The target is an ArsR family transcriptional regulator from Halococcus, possibly a single domain of it.

Target sequence: MTAFSESVEQQRFDRLMSLSPSAKLVFVVLQNDHPLTTQEIHEETLLPPRTARYALNKLTDADIINKRVNPHEPRSQLYTPQPVAER

Starting nanobody, numbered sequentially along the chain: QVQLVESGGGSVQAGGSLRLSCAASGTDGKLFFMGWFRQAPGKEREGVAALFVEDGQPYYADSVKGRFTVSLDNAKNTVYLQMNSLKPEDTALYYCAAIIVDIGSSGYSTLGQYWGQGTQVTVSA

All structures and binding effects here are computed with a model rather than measured.

The first variant makes the mutation Y108V in the binder's CDR3, where the tyrosine lies against the target's R87. Predicted binding is reduced, and the model cannot place the variant with confidence. A short, branched valine probably cannot replace the broad surface that a ring offers an arginine. The starting sequence remains the working design.

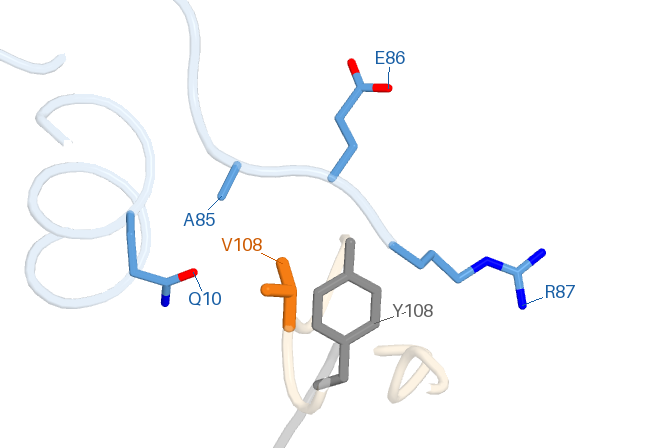
Y108V beside target Q10, A85, E86 and R87, with the old side chain in gray, the new one in orange and target residues in blue. Dashes in these pictures mark polar contacts in a single prediction; only those that persist from model to model count as bonds in the text.

Y108W replaces the same tyrosine, next to target R87, with a larger ring. Predicted binding is essentially unchanged, although the pose shifts. The tryptophan meets target F13, L16, M17, K24 and V28, hydrogen bonds to Q31, and pairs its backbone with those of A85 and R87. Binder D102 gains a salt bridge to target R87, and binder I103 reaches target M17. In exchange, binder F32 leaves target P21, L111 leaves target V28, and Q113 loses its hydrogen bond to target N32. Gains and losses appear to cancel, and the mutation is not kept.

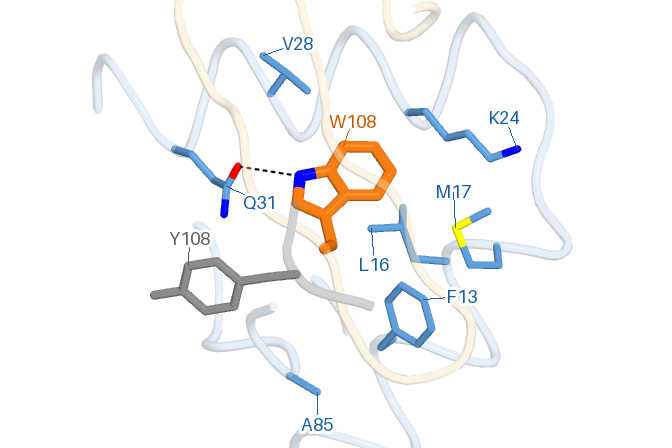
Y108W with target F13, L16, M17, K24, V28, Q31 and A85, the old binder laid onto the new pose.

The next variant combines Y108W with F33V in CDR1. The original tyrosine touches target R87, and the phenylalanine rests on target L25. The modelled interaction gets weaker, with no reliable pose. Since Y108W alone is neutral, suspicion falls on F33V, which may be too small to cover L25. Neither mutation is carried forward.

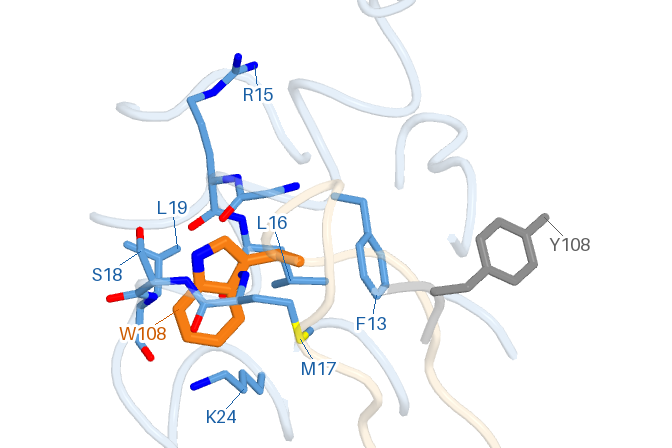
Y108W with target F13, D14, R15, L16, M17, S18, L19 and K24, the variant laid onto the earlier design's pose.

V101E changes a CDR3 valine that only grazes the target's M17. This variant is superior by the score and becomes the working design. The glutamate makes fuller contact with M17, probably because its longer side chain reaches further. Its negative charge may also suit the nearby target K24, although no salt bridge is seen at this stage.

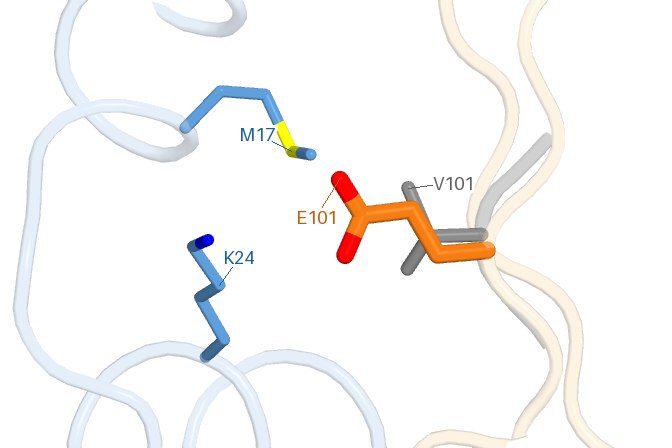
V101E with target M17 and K24.

Q113F alters a CDR3 glutamine that touches target V28 and hydrogen bonds to target N32. Predicted binding is reduced. The phenylalanine contacts both residues but cannot form the hydrogen bond, and a bulky, rigid ring may fit poorly beside the polar asparagine. The glutamine stays.

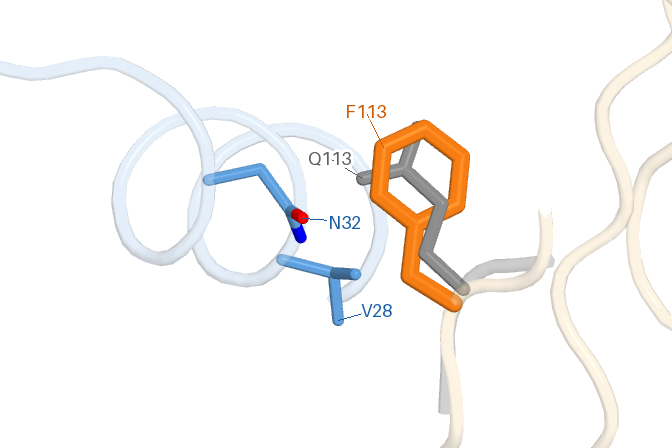
Q113F with target V28 and N32.

F33L swaps the binder's ring on target L25 for an aliphatic side chain. The modelled interaction gets much weaker, and the model finds no convincing placement. Leucine is still hydrophobic, so the size or flat shape of phenylalanine seems to matter here. F33 is retained.

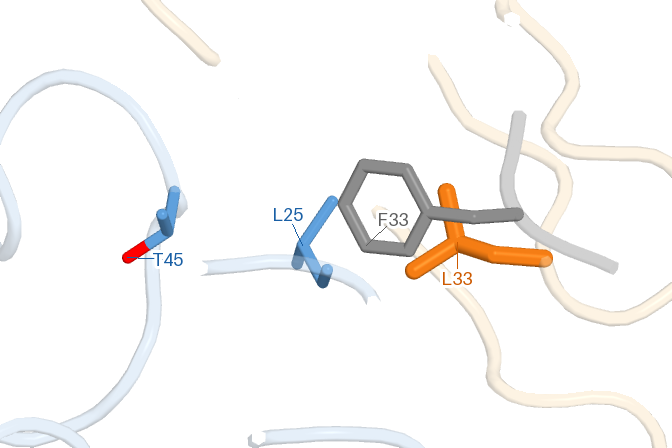
F33L with target L25 and T45.

In CDR1, F32A trims a phenylalanine that lies across target P21, K24 and L25. The variant is far inferior by the score, and its pose is uncertain. A methyl group presumably leaves too much of this helical surface uncovered. The working design does not change.

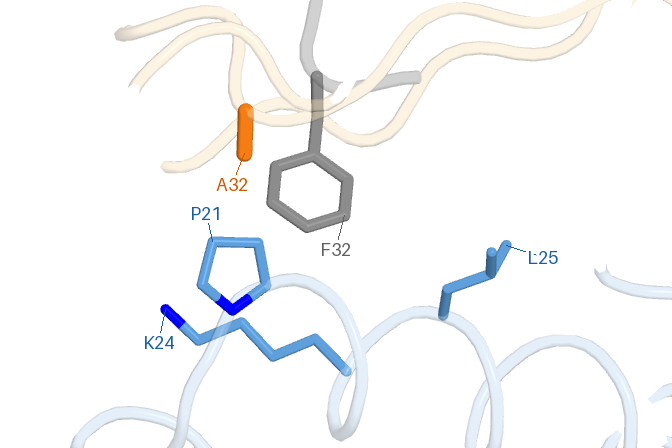
F32A with target P21, K24 and L25.

F52Y in CDR2 comes together with T110I in CDR3. The phenylalanine contacts target P21, L25 and L47, while the threonine touches target R87. Predicted binding is sharply reduced, and the binder moves. Y52 keeps L25 and L47 and hydrogen bonds to the backbone of target T45, but leaves P21, while I110 lies against target E86. Binder I99 also loses target V28, and E101 loses target M17. Accommodating the hydroxyl might pull the binder away from these contacts, but the isoleucine could equally be responsible. Both mutations are dropped.

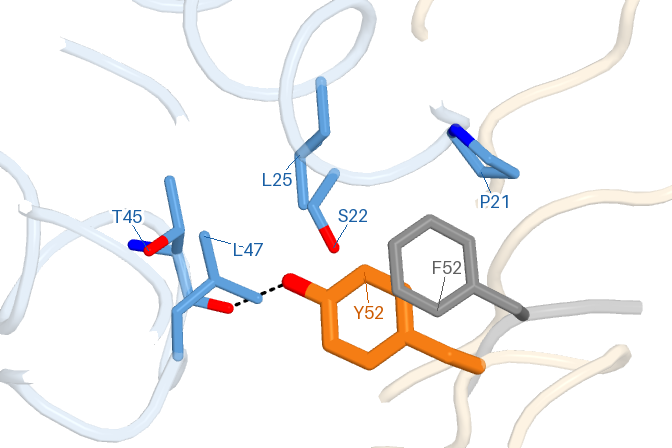
F52Y with target P21, S22, L25, T45 and L47.

S105P and S109R replace two CDR3 serines. S105 has no lasting contact with the target, and S109 touches target F13. Predicted binding is improved, and both mutations enter the working design. R109 extends along target F13, M17 and R87, forms a salt bridge with D14, and hydrogen bonds to the R87 backbone, including through its own backbone. Binder L111 gains a backbone hydrogen bond to target E86, while T110 leaves target R87. Arginine plausibly suits this spot because its long stem covers nonpolar surface and its tip meets an acid. P105 makes no steady contact but could stiffen the loop, so this variant cannot apportion the credit.

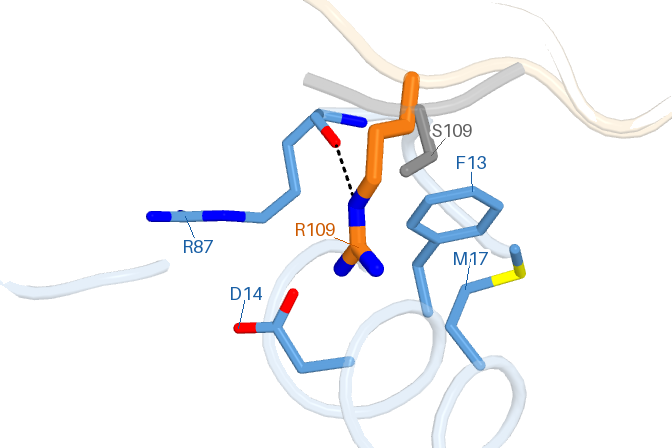
S109R with target F13, D14, M17 and R87.

L111K introduces a charge at a CDR3 leucine that nestles among target L16, M17, K24 and V28 and has the backbone hydrogen bond to E86. The modelled interaction weakens greatly, leaving no dependable pose. A likely reason is the cost of placing a positive charge in a mostly hydrophobic patch, next to the target's own lysine. The leucine stays.

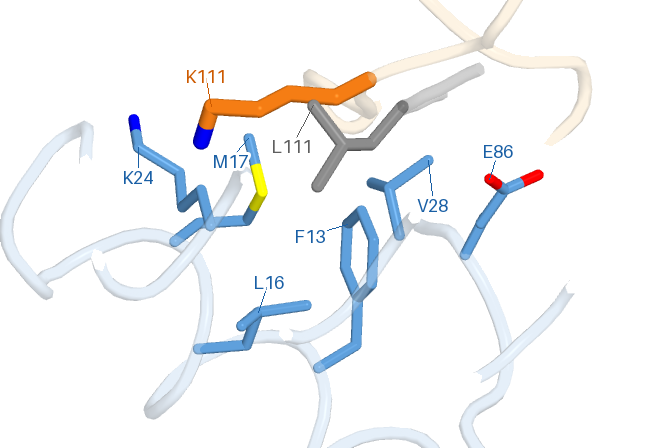
L111K with target F13, L16, M17, K24, V28 and E86, the variant laid onto the earlier design's pose.

Q113L returns to the binder glutamine that contacts target V28 and hydrogen bonds to N32. By the score, the variant is about level with the working design. Leucine touches N32 without a hydrogen bond and loses V28. Binder F52 also leaves target S22, I99 leaves target L25, and E101 loses a salt bridge to target K24 that the working design has by now acquired. The hydrogen bond to N32 thus seems dispensable, which suggests that Q113F suffers more from its bulk or shape. Q113 is kept.

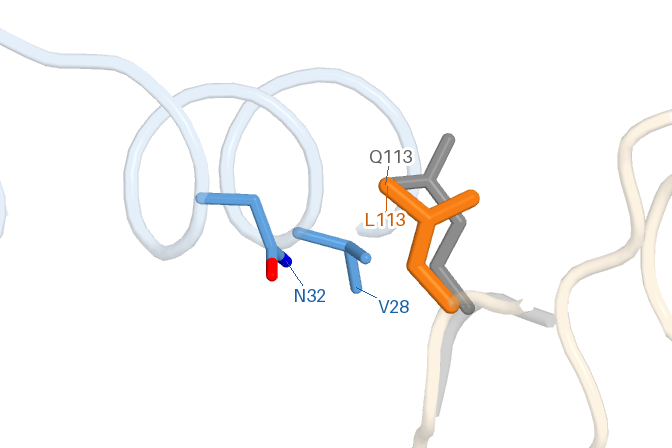
Q113L with target V28 and N32.

F33T puts a small polar residue in place of the binder's ring on target L25. Predicted binding drops steeply. The threonine only brushes L25, and binder L111 loses its backbone hydrogen bond to target E86. As with valine and leucine, the side chain probably covers too little of L25, and the variant is set aside.

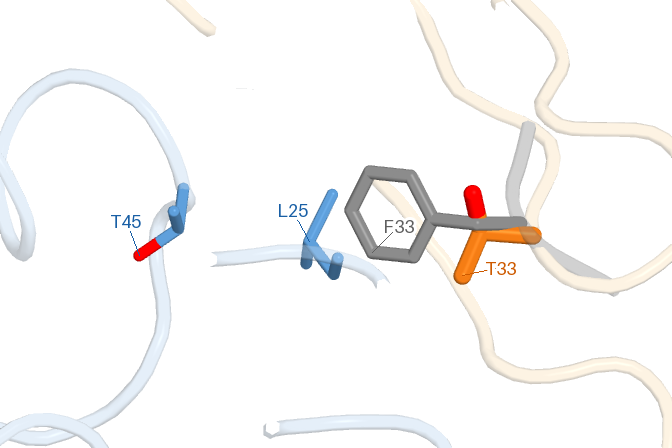
F33T with target L25 and T45.

R109E reverses the charge of the CDR3 arginine that contacts target F13, M17 and R87, pairs with D14 and bonds to the R87 backbone. The modelled interaction gets weaker. Glutamate retains only F13, and it is likely repelled by D14. This supports a contribution from the arginine itself, which is kept, though the value of P105 remains untested.

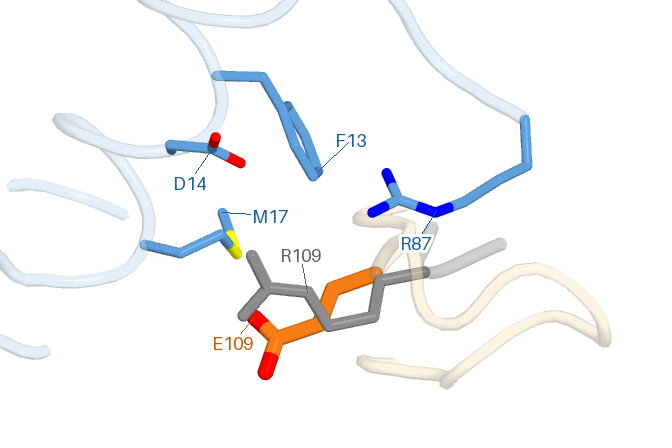
R109E with target F13, D14, M17 and R87.

V53W enlarges a CDR2 valine that has no consistent contact with the target. Predicted binding is improved, so the tryptophan joins the working design. It makes no steady contact either. Binder F32 regains target L25, while F52 loses target S22, I99 loses target L25, and E101 loses its salt bridge to target K24. These contacts do not explain the gain, and an indirect effect on loop shape is only a possibility.

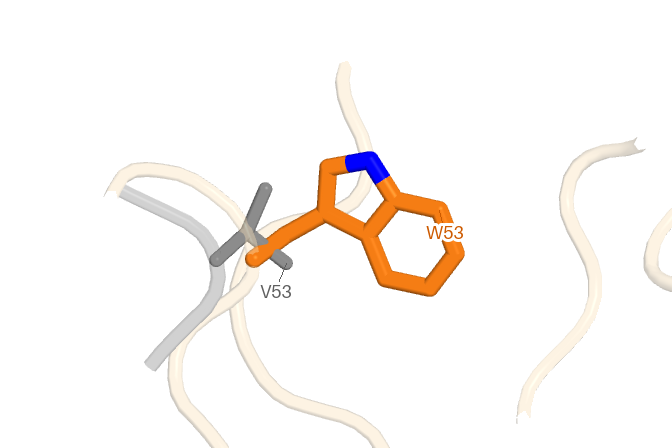
V53W, with no target residue close enough to be drawn.

F32L replaces the CDR1 ring that spans target P21, K24 and L25. The modelled interaction gets stronger, and the mutation is carried forward. Leucine itself touches only K24, but binder F52 recovers target S22, I99 recovers target L25, and the salt bridge from E101 to target K24 returns. Leucine may keep the hydrophobic bulk that alanine lacks while letting its neighbors settle closer. It is tested only with W53 present.

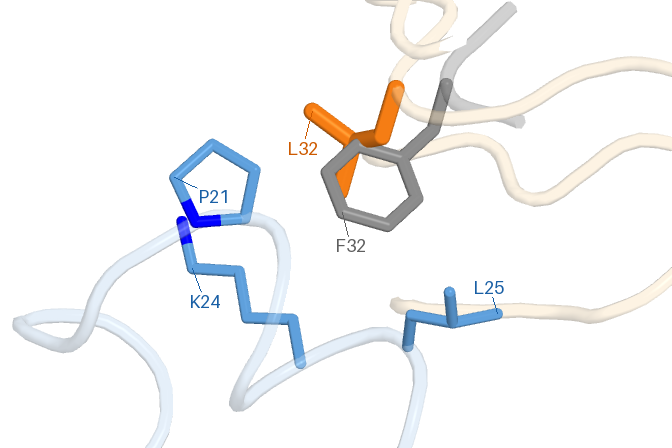
F32L with target P21, K24 and L25.

F33L is paired with F52S, removing the binder's ring on target L25 and the one that covers target P21, S22, L25 and L47. The result is far inferior by the score. L33 still reaches L25, but S52 has no stable contact, and a new one between binder E54 and target P21 does not compensate. Lost hydrophobic coverage is the likely cause. Because F33L alone is already very damaging in an earlier design, the share due to F52S is unknown. Neither mutation is kept.

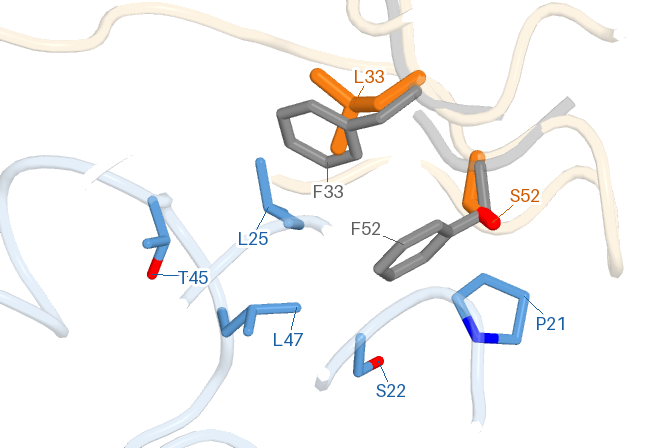
F52S and F33L with target P21, S22, L25, T45 and L47.

The best design overall carries F32L, V53W, V101E, S105P and S109R. Its predicted binding is greatly improved over the start, and its interface is modelled with confidence.

Final sequence: QVQLVESGGGSVQAGGSLRLSCAASGTDGKLLFMGWFRQAPGKEREGVAALFWEDGQPYYADSVKGRFTVSLDNAKNTVYLQMNSLKPEDTALYYCAAIIEDIGPSGYRTLGQYWGQGTQVTVSA

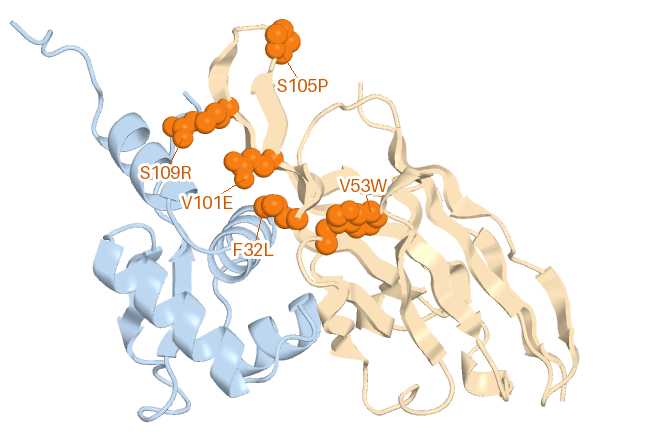
The whole final complex, with the target in pale blue, the binder in pale orange and the side chains that differ from the start as orange spheres.

For this target, the predictions favor a hydrophobic core with well-matched charges around it. Binder F33 on target L25 and binder L111 among target L16, M17, K24 and V28 are the clearest anchors, so avoid shrinking the first or putting lysine at the second. Binder position 32 favors a medium-sized hydrophobe against target K24, with alanine apparently too small. F52 covers target P21, S22, L25 and L47 and is worth keeping, although it is never mutated alone. Binder Y59 on target L46, L47 and P48, I99 on target L25 and V28, and framework F37 on target E44 extend the interface but are untested.

Among the charges, the model favors glutamate at binder position 101, by target M17 and K24, and arginine rather than an acid at 109, facing target D14, despite the like charge of target R87 nearby. Binder position 108, beside target E86 and R87, prefers an aromatic ring to valine, while 113, by target N32, accepts glutamine or leucine more readily than phenylalanine. Binder W53 and P105 belong to the favored sequence, but neither has a steady contact that would explain its role.